Researcher: How does the starting design, a 63-residue minibinder, sit on the toxin MazF from Lentilactobacillus?

Target: MKNNTIAIAFITYSDQVGKGKTRPVLIYKQDDAHYQLFKITTKYETKSEHIRKFYYKVQEWQEAGLNRPSWIDTSTLVDFHKEWQIIKVGKLQLDDIIGLDQFLESHRTEYL

Starting design: DEEDEDDEEQRDLLKQIASLFKKRFPSAEVIKFVKKVLSSNLSITEKLRRLISYFSKLEKEED

Modeller: The binder's acidic N-terminal loop meets target Lys39, Lys43 and Lys47. Its first and third helices rest on target strands around Ile8, Thr22, Pro24, Ile87 and Val89, with polar contacts to Asn67, Arg68 and Gln85. All structures and binding effects here are computed, and only experiments could confirm them.

Researcher: What do the binder replacements D4E, E8D and F55V do?

Modeller: They are predicted to weaken binding. Binder positions 4 and 8 trade salt bridges with target Lys47 and Arg68 for backbone hydrogen bonds, while the smaller Val55 still touches target Ile87. Any of these could contribute.

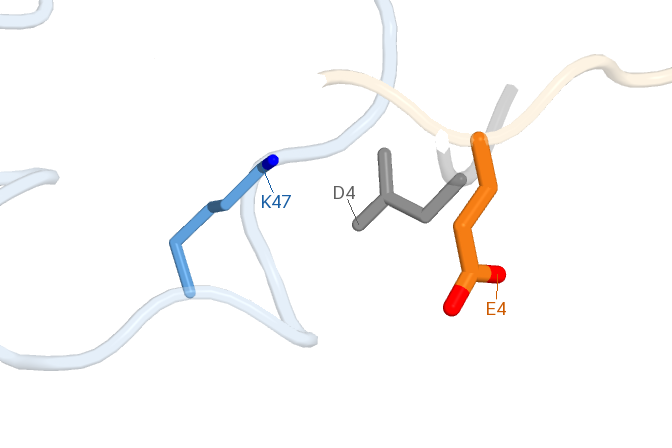
D4E beside target Lys47, with the old side chain gray, the new orange and target residues blue. In every panel, a dashed line is a polar contact in that particular model; the text follows the consensus of the predictions, so the two can differ.

Researcher: And I52V?

Modeller: The modelled interaction gets stronger, making this the working design. Binder Val52 packs against target Gln85 and Ile87 as isoleucine does, and binder Ser56 now reaches Gln85. Removing a methyl group may let the helix settle differently.

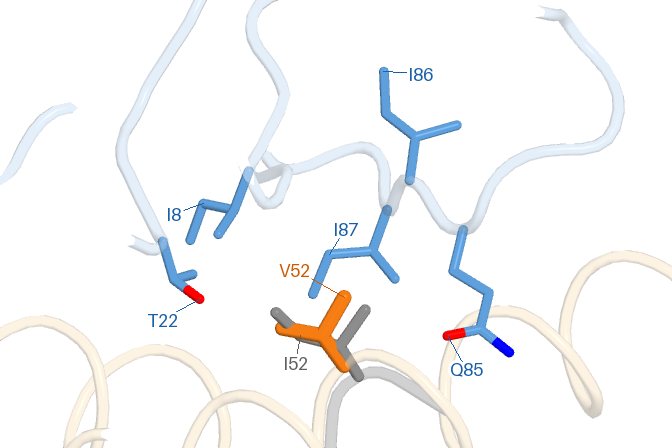
I52V with target Ile8, Thr22, Gln85, Ile86 and Ile87.

Researcher: What about E3D, E8I and Q10F?

Modeller: This is expected to be a much weaker binder, with no reliable placement on the target. Isoleucine cannot keep binder Glu8's salt bridge to target Arg68, but without a trustworthy structure the cause stays open.

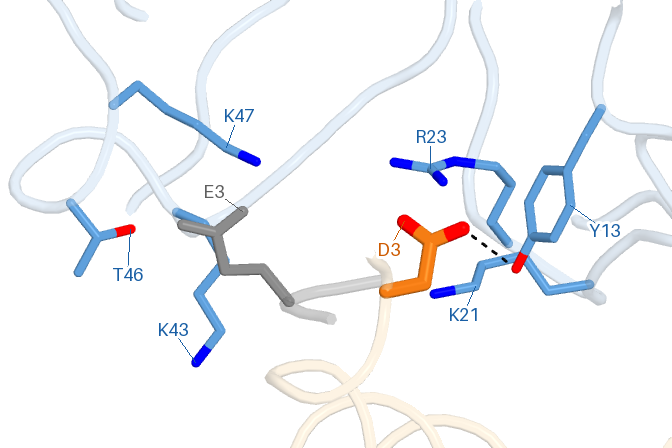
E3D near target Lys21, Lys43 and Lys47.

Researcher: How do L13A and L48Y fare?

Modeller: Predicted binding is about unchanged, so the working design stays. Binder Ala13 retains target Ile8 but loses Pro24. Binder Tyr48 adds packing on target Ile8 and Ala9 and hydrogen bonds to the backbone of Ile8 and Gln85, perhaps offsetting the smaller alanine.

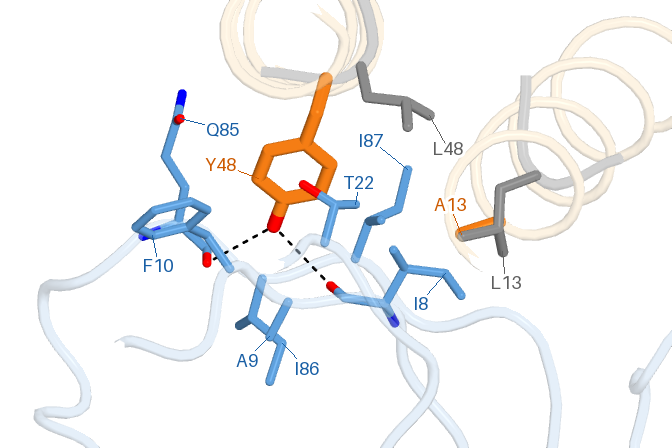
L48Y and L13A with target Ile8, Ala9, Thr22 and Gln85.

Researcher: What happens with D4Y, E5Y and I17F?

Modeller: The predicted effect is strongly negative. Binder position 4 loses its backbone hydrogen bond to target Lys21, although Tyr5 packs there. Binder Phe17 meets the same target Ile8 and Ile87 as isoleucine. Crowding there, or losing acids near a basic surface, might explain it.

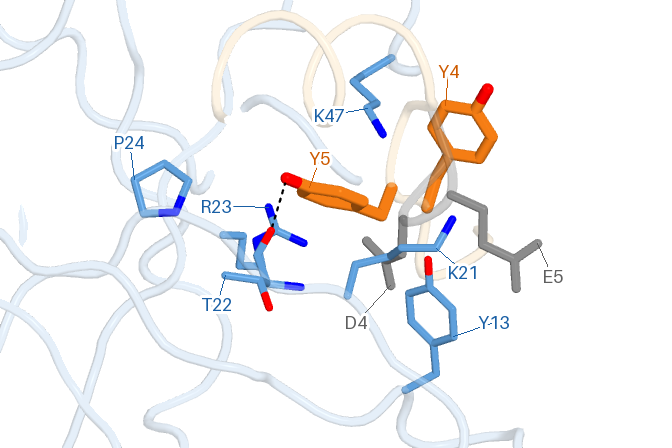
D4Y and E5Y near target Lys21, Arg23 and Lys47, with the old binder laid onto the new pose.

Researcher: And L48H with S53T?

Modeller: The pair is expected to reduce affinity. Binder His48 still touches target Thr22, and Thr53 keeps the hydrogen bond to target Gln85. The cost may lie elsewhere, as binder Gln16 loses its bond to target Asn67 and Ile17 leaves target Ile87.

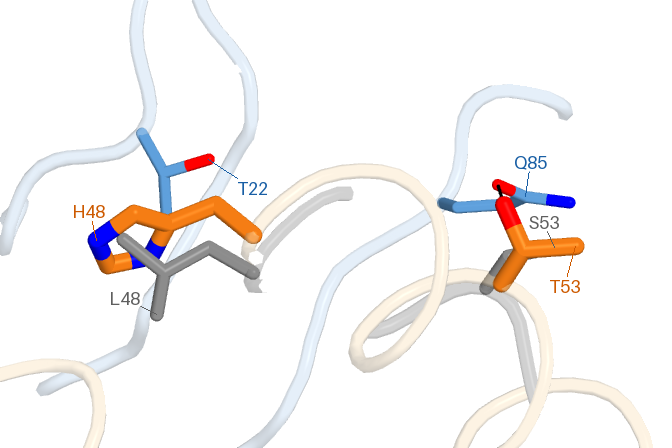
S53T and L48H with target Thr22 and Gln85.

Researcher: What do E3W and Q10L give?

Modeller: The modelled interaction gets weaker. Binder Glu3 only grazes target Lys21 and Lys47, and tryptophan finds no lasting partner. Binder Leu10, like glutamine, brushes target Thr22. These faint contacts explain little, though the lost negative charge may matter.

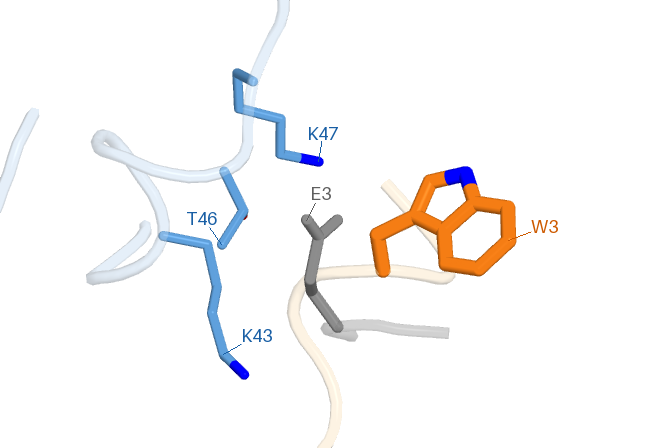
E3W near target Lys43, Thr46 and Lys47.

Researcher: How about E3P, Q16E and R49P?

Modeller: Together they are predicted to weaken binding. Binder Pro3 gains target Tyr13, but Glu16 lacks the amide that lets glutamine donate a hydrogen bond to target Gly65's backbone. Binder Pro49 gives up arginine's packing on target Phe10 and may disturb the helix.

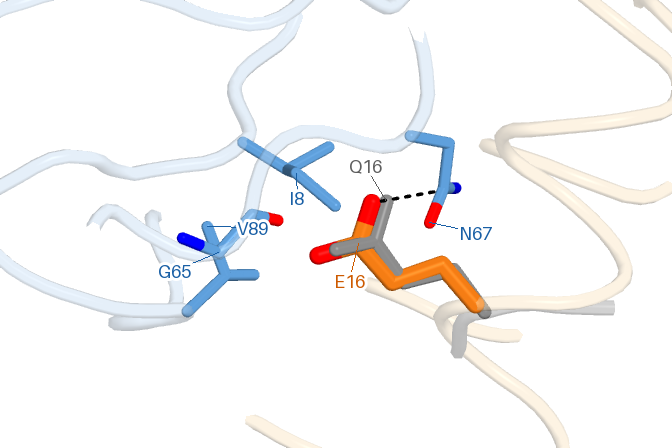
Q16E with target Ile8, Gly65, Asn67 and Val89.

Researcher: What comes of L13S and F55Y?

Modeller: Expected affinity falls sharply, and the binder shifts position. Small, polar Ser13 scarcely reaches target Ile8 and Pro24, where leucine packs. Binder Tyr55 keeps target Ile87 but adds a hydroxyl beside that nonpolar side chain. Either could be costly.

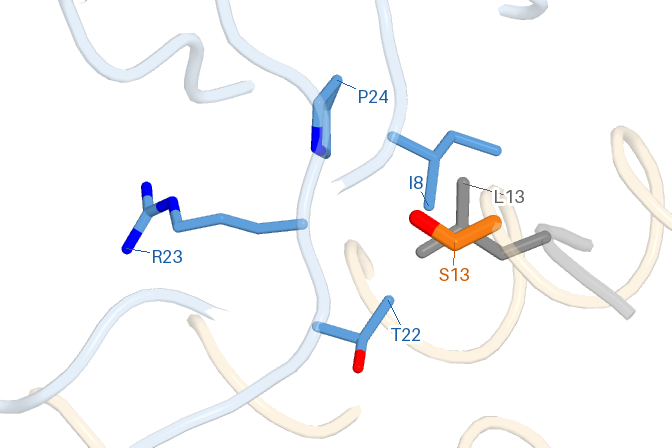
L13S with target Ile8, Thr22, Arg23 and Pro24.

Researcher: And L13A with S56P?

Modeller: The modelled interaction gets far weaker. Binder Ala13 again loses target Pro24. Binder Pro56 abandons serine's packing on target Gln85 and its hydrogen bond to Ile86's backbone. Alanine is tolerated alongside Tyr48, so helix-breaking proline is a suspect, though not an isolated one.

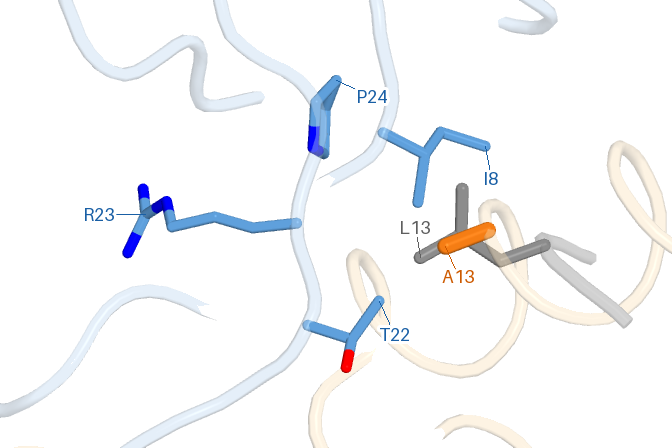
L13A with target Ile8, Thr22, Arg23 and Pro24.

Researcher: What about L14A and Q16W?

Modeller: They are expected to enhance affinity, and both enter the working design. Binder Trp16 keeps the hydrogen bond to target Gly65's backbone and spreads its ring across Ile8, Pro24, Leu66, Asn67 and Val89. Binder position 14 has no lasting target contact either way, so covering this largely nonpolar patch is the likelier cause.

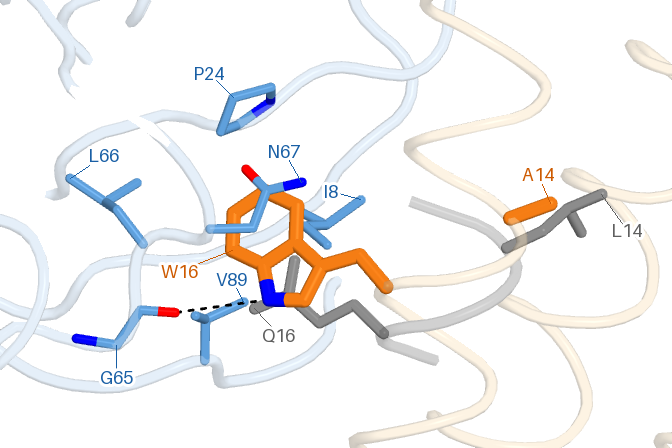
Q16W and L14A with target Ile8, Pro24, Gly65, Leu66, Asn67 and Val89.

Researcher: How do D6W, S53Q and E59D compare?

Modeller: Their predicted effect is negative. Binder Trp6 exchanges salt bridges to target Lys21 and Lys43 for packing around Tyr13. Binder Gln53 loses serine's hydrogen bond to target Gln85, and the shorter Asp59 loses glutamate's to the backbone of target Lys88. The new packing apparently cannot compensate.

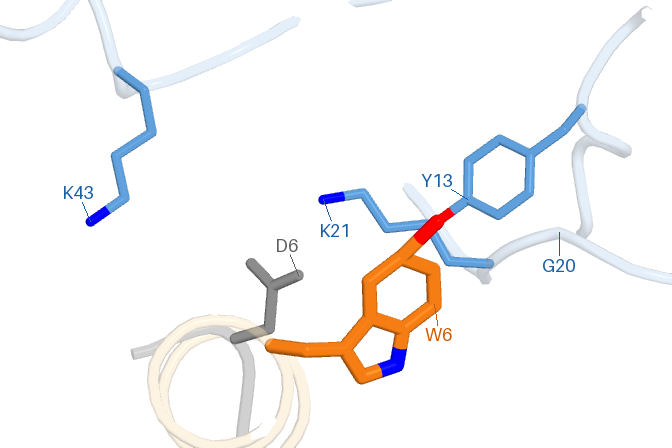
D6W with target Tyr13, Gly20, Lys21 and Lys43.

Researcher: What does F55V do alone?

Modeller: It is predicted to weaken binding greatly. Valine still touches target Ile87, but binder Ile17 loses that residue and Glu59 loses its bond to target Lys88. The phenyl ring probably supports its neighbours as well as making its own contact.

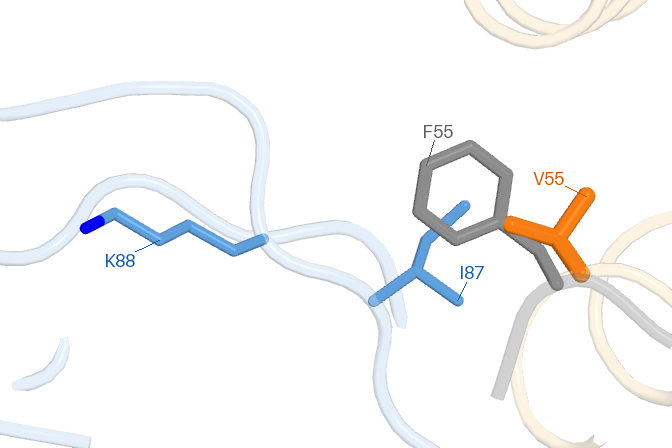
F55V with target Ile87 and Lys88.

Researcher: And E59Q?

Modeller: The predicted effect is roughly neutral, and it is not kept. Binder Gln59 preserves the packing on target Ile87 and the hydrogen bond to Lys88's backbone, suggesting these need reach more than charge.

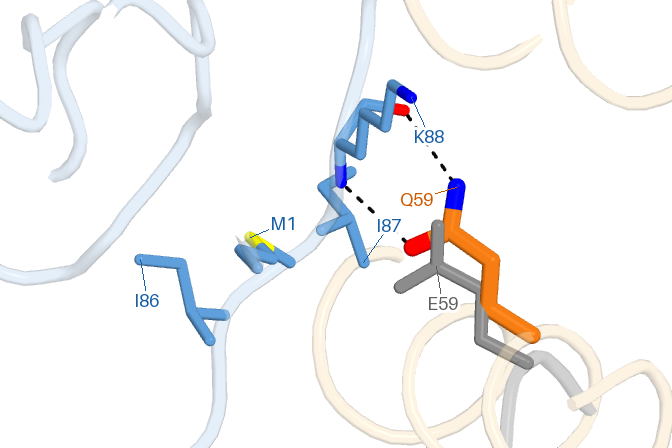
E59Q with target Met1, Ile86, Ile87 and Lys88.

Researcher: What happens with L13S, W16I and L20N?

Modeller: This design is expected to be a weaker binder. Its Ile16 lacks tryptophan's contacts with target Ile8, Pro24 and Gly65, and its Ser13 only skims Ile8 and Thr22. Binder Asn20 gains a hydrogen bond to target Val89's backbone, seemingly too little to make up for that.

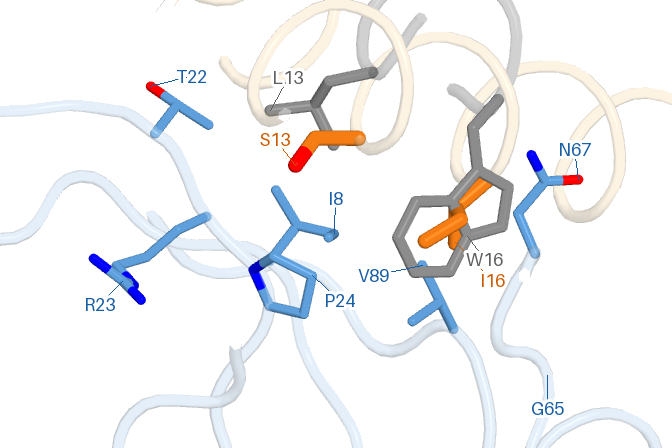
W16I and L13S with target Ile8, Thr22, Pro24, Gly65 and Val89.

Researcher: How about E2V and F55I?

Modeller: The modelled interaction gets much weaker. Binder position 2 has no stable partner before or after. Binder Ile55 touches target Ile87, yet Ile17 and Glu59 both lose it. The resemblance to F55V suggests that a branched side chain cannot substitute for the ring.

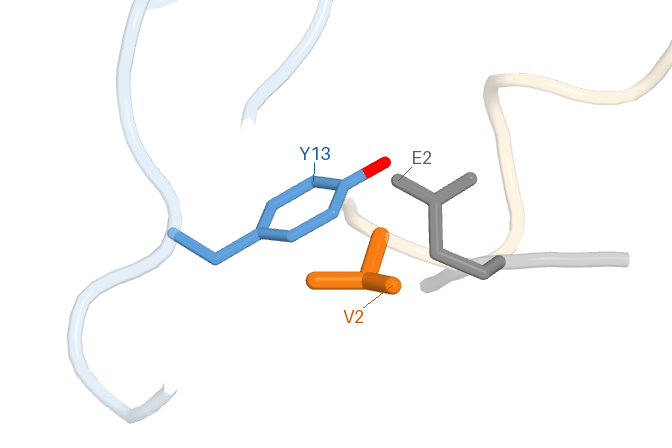
E2V near target Tyr13, with the old binder laid onto the new pose.

Researcher: What do V52M and E59Q do together?

Modeller: They are predicted to strengthen binding, and both join the working design. Binder Met52 extends valine's contact with target Ile87 to Ile8 and Thr22, while Gln59 adds a hydrogen bond to target Ile86's backbone. Since E59Q alone changes little, flexible methionine probably supplies the gain, possibly with glutamine's help.

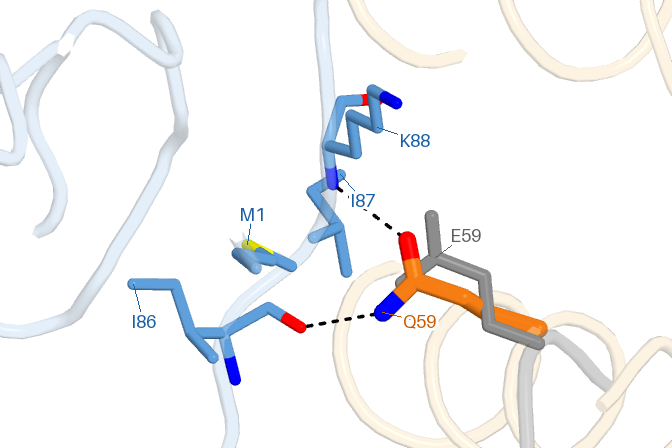
E59Q with target Met1, Ile86, Ile87 and Lys88.

Researcher: And D4K, E5F and L13I?

Modeller: The predicted effect is positive, and all are kept. Binder Lys4, replacing an unpartnered aspartate, packs on target Tyr13 and forms a salt bridge with Asp15. Binder Phe5 trades a salt bridge with target Lys43 for a backbone hydrogen bond to Tyr13. Binder Ile13 touches target Ile8 and Thr22 more lightly than leucine, so the loop's new contacts are the likelier source.

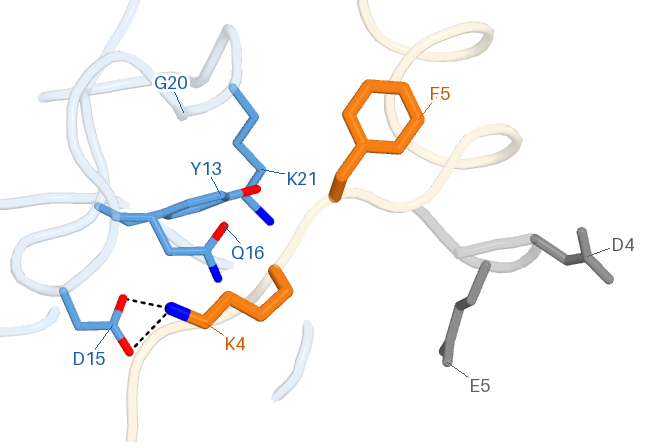
D4K and E5F near target Tyr13 and Asp15, with the old binder laid onto the new pose.

Researcher: Which design is best overall?

Modeller: That last one, carrying D4K, E5F, L13I, L14A, Q16W, V52M and E59Q. It has a confidently modelled interface and is expected to be a far stronger binder than the start.

Final design: DEEKFDDEEQRDIAKWIASLFKKRFPSAEVIKFVKKVLSSNLSITEKLRRLMSYFSKLQKEED

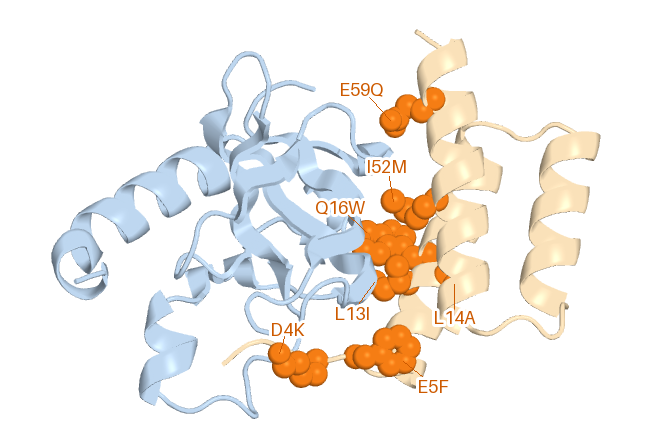
The final complex, with the target pale blue, the binder pale orange and side chains differing from the start as orange spheres.

Researcher: What does this target want from a binder?

Modeller: The predictions favor nonpolar cover over target Ile8, Pro24, Ile87 and Val89, provided by binder Trp16, Ile17, Met52 and Phe55. Phenylalanine at 55 has the clearest support, while position 52 seems sensitive to shape as well as size. A long polar side chain at 59 reaches the target backbone around Lys88.

At the edges, they favor acids at binder positions 3, 6, 9 and 12, facing target Lys21, Lys43, Lys47 and Arg68, and lysine at 4, facing target Asp15. They argue against valine or isoleucine at 55 and, less firmly because other replacements accompany them, against serine at 13, prolines in the third helix and bulky rings at 3 or 6.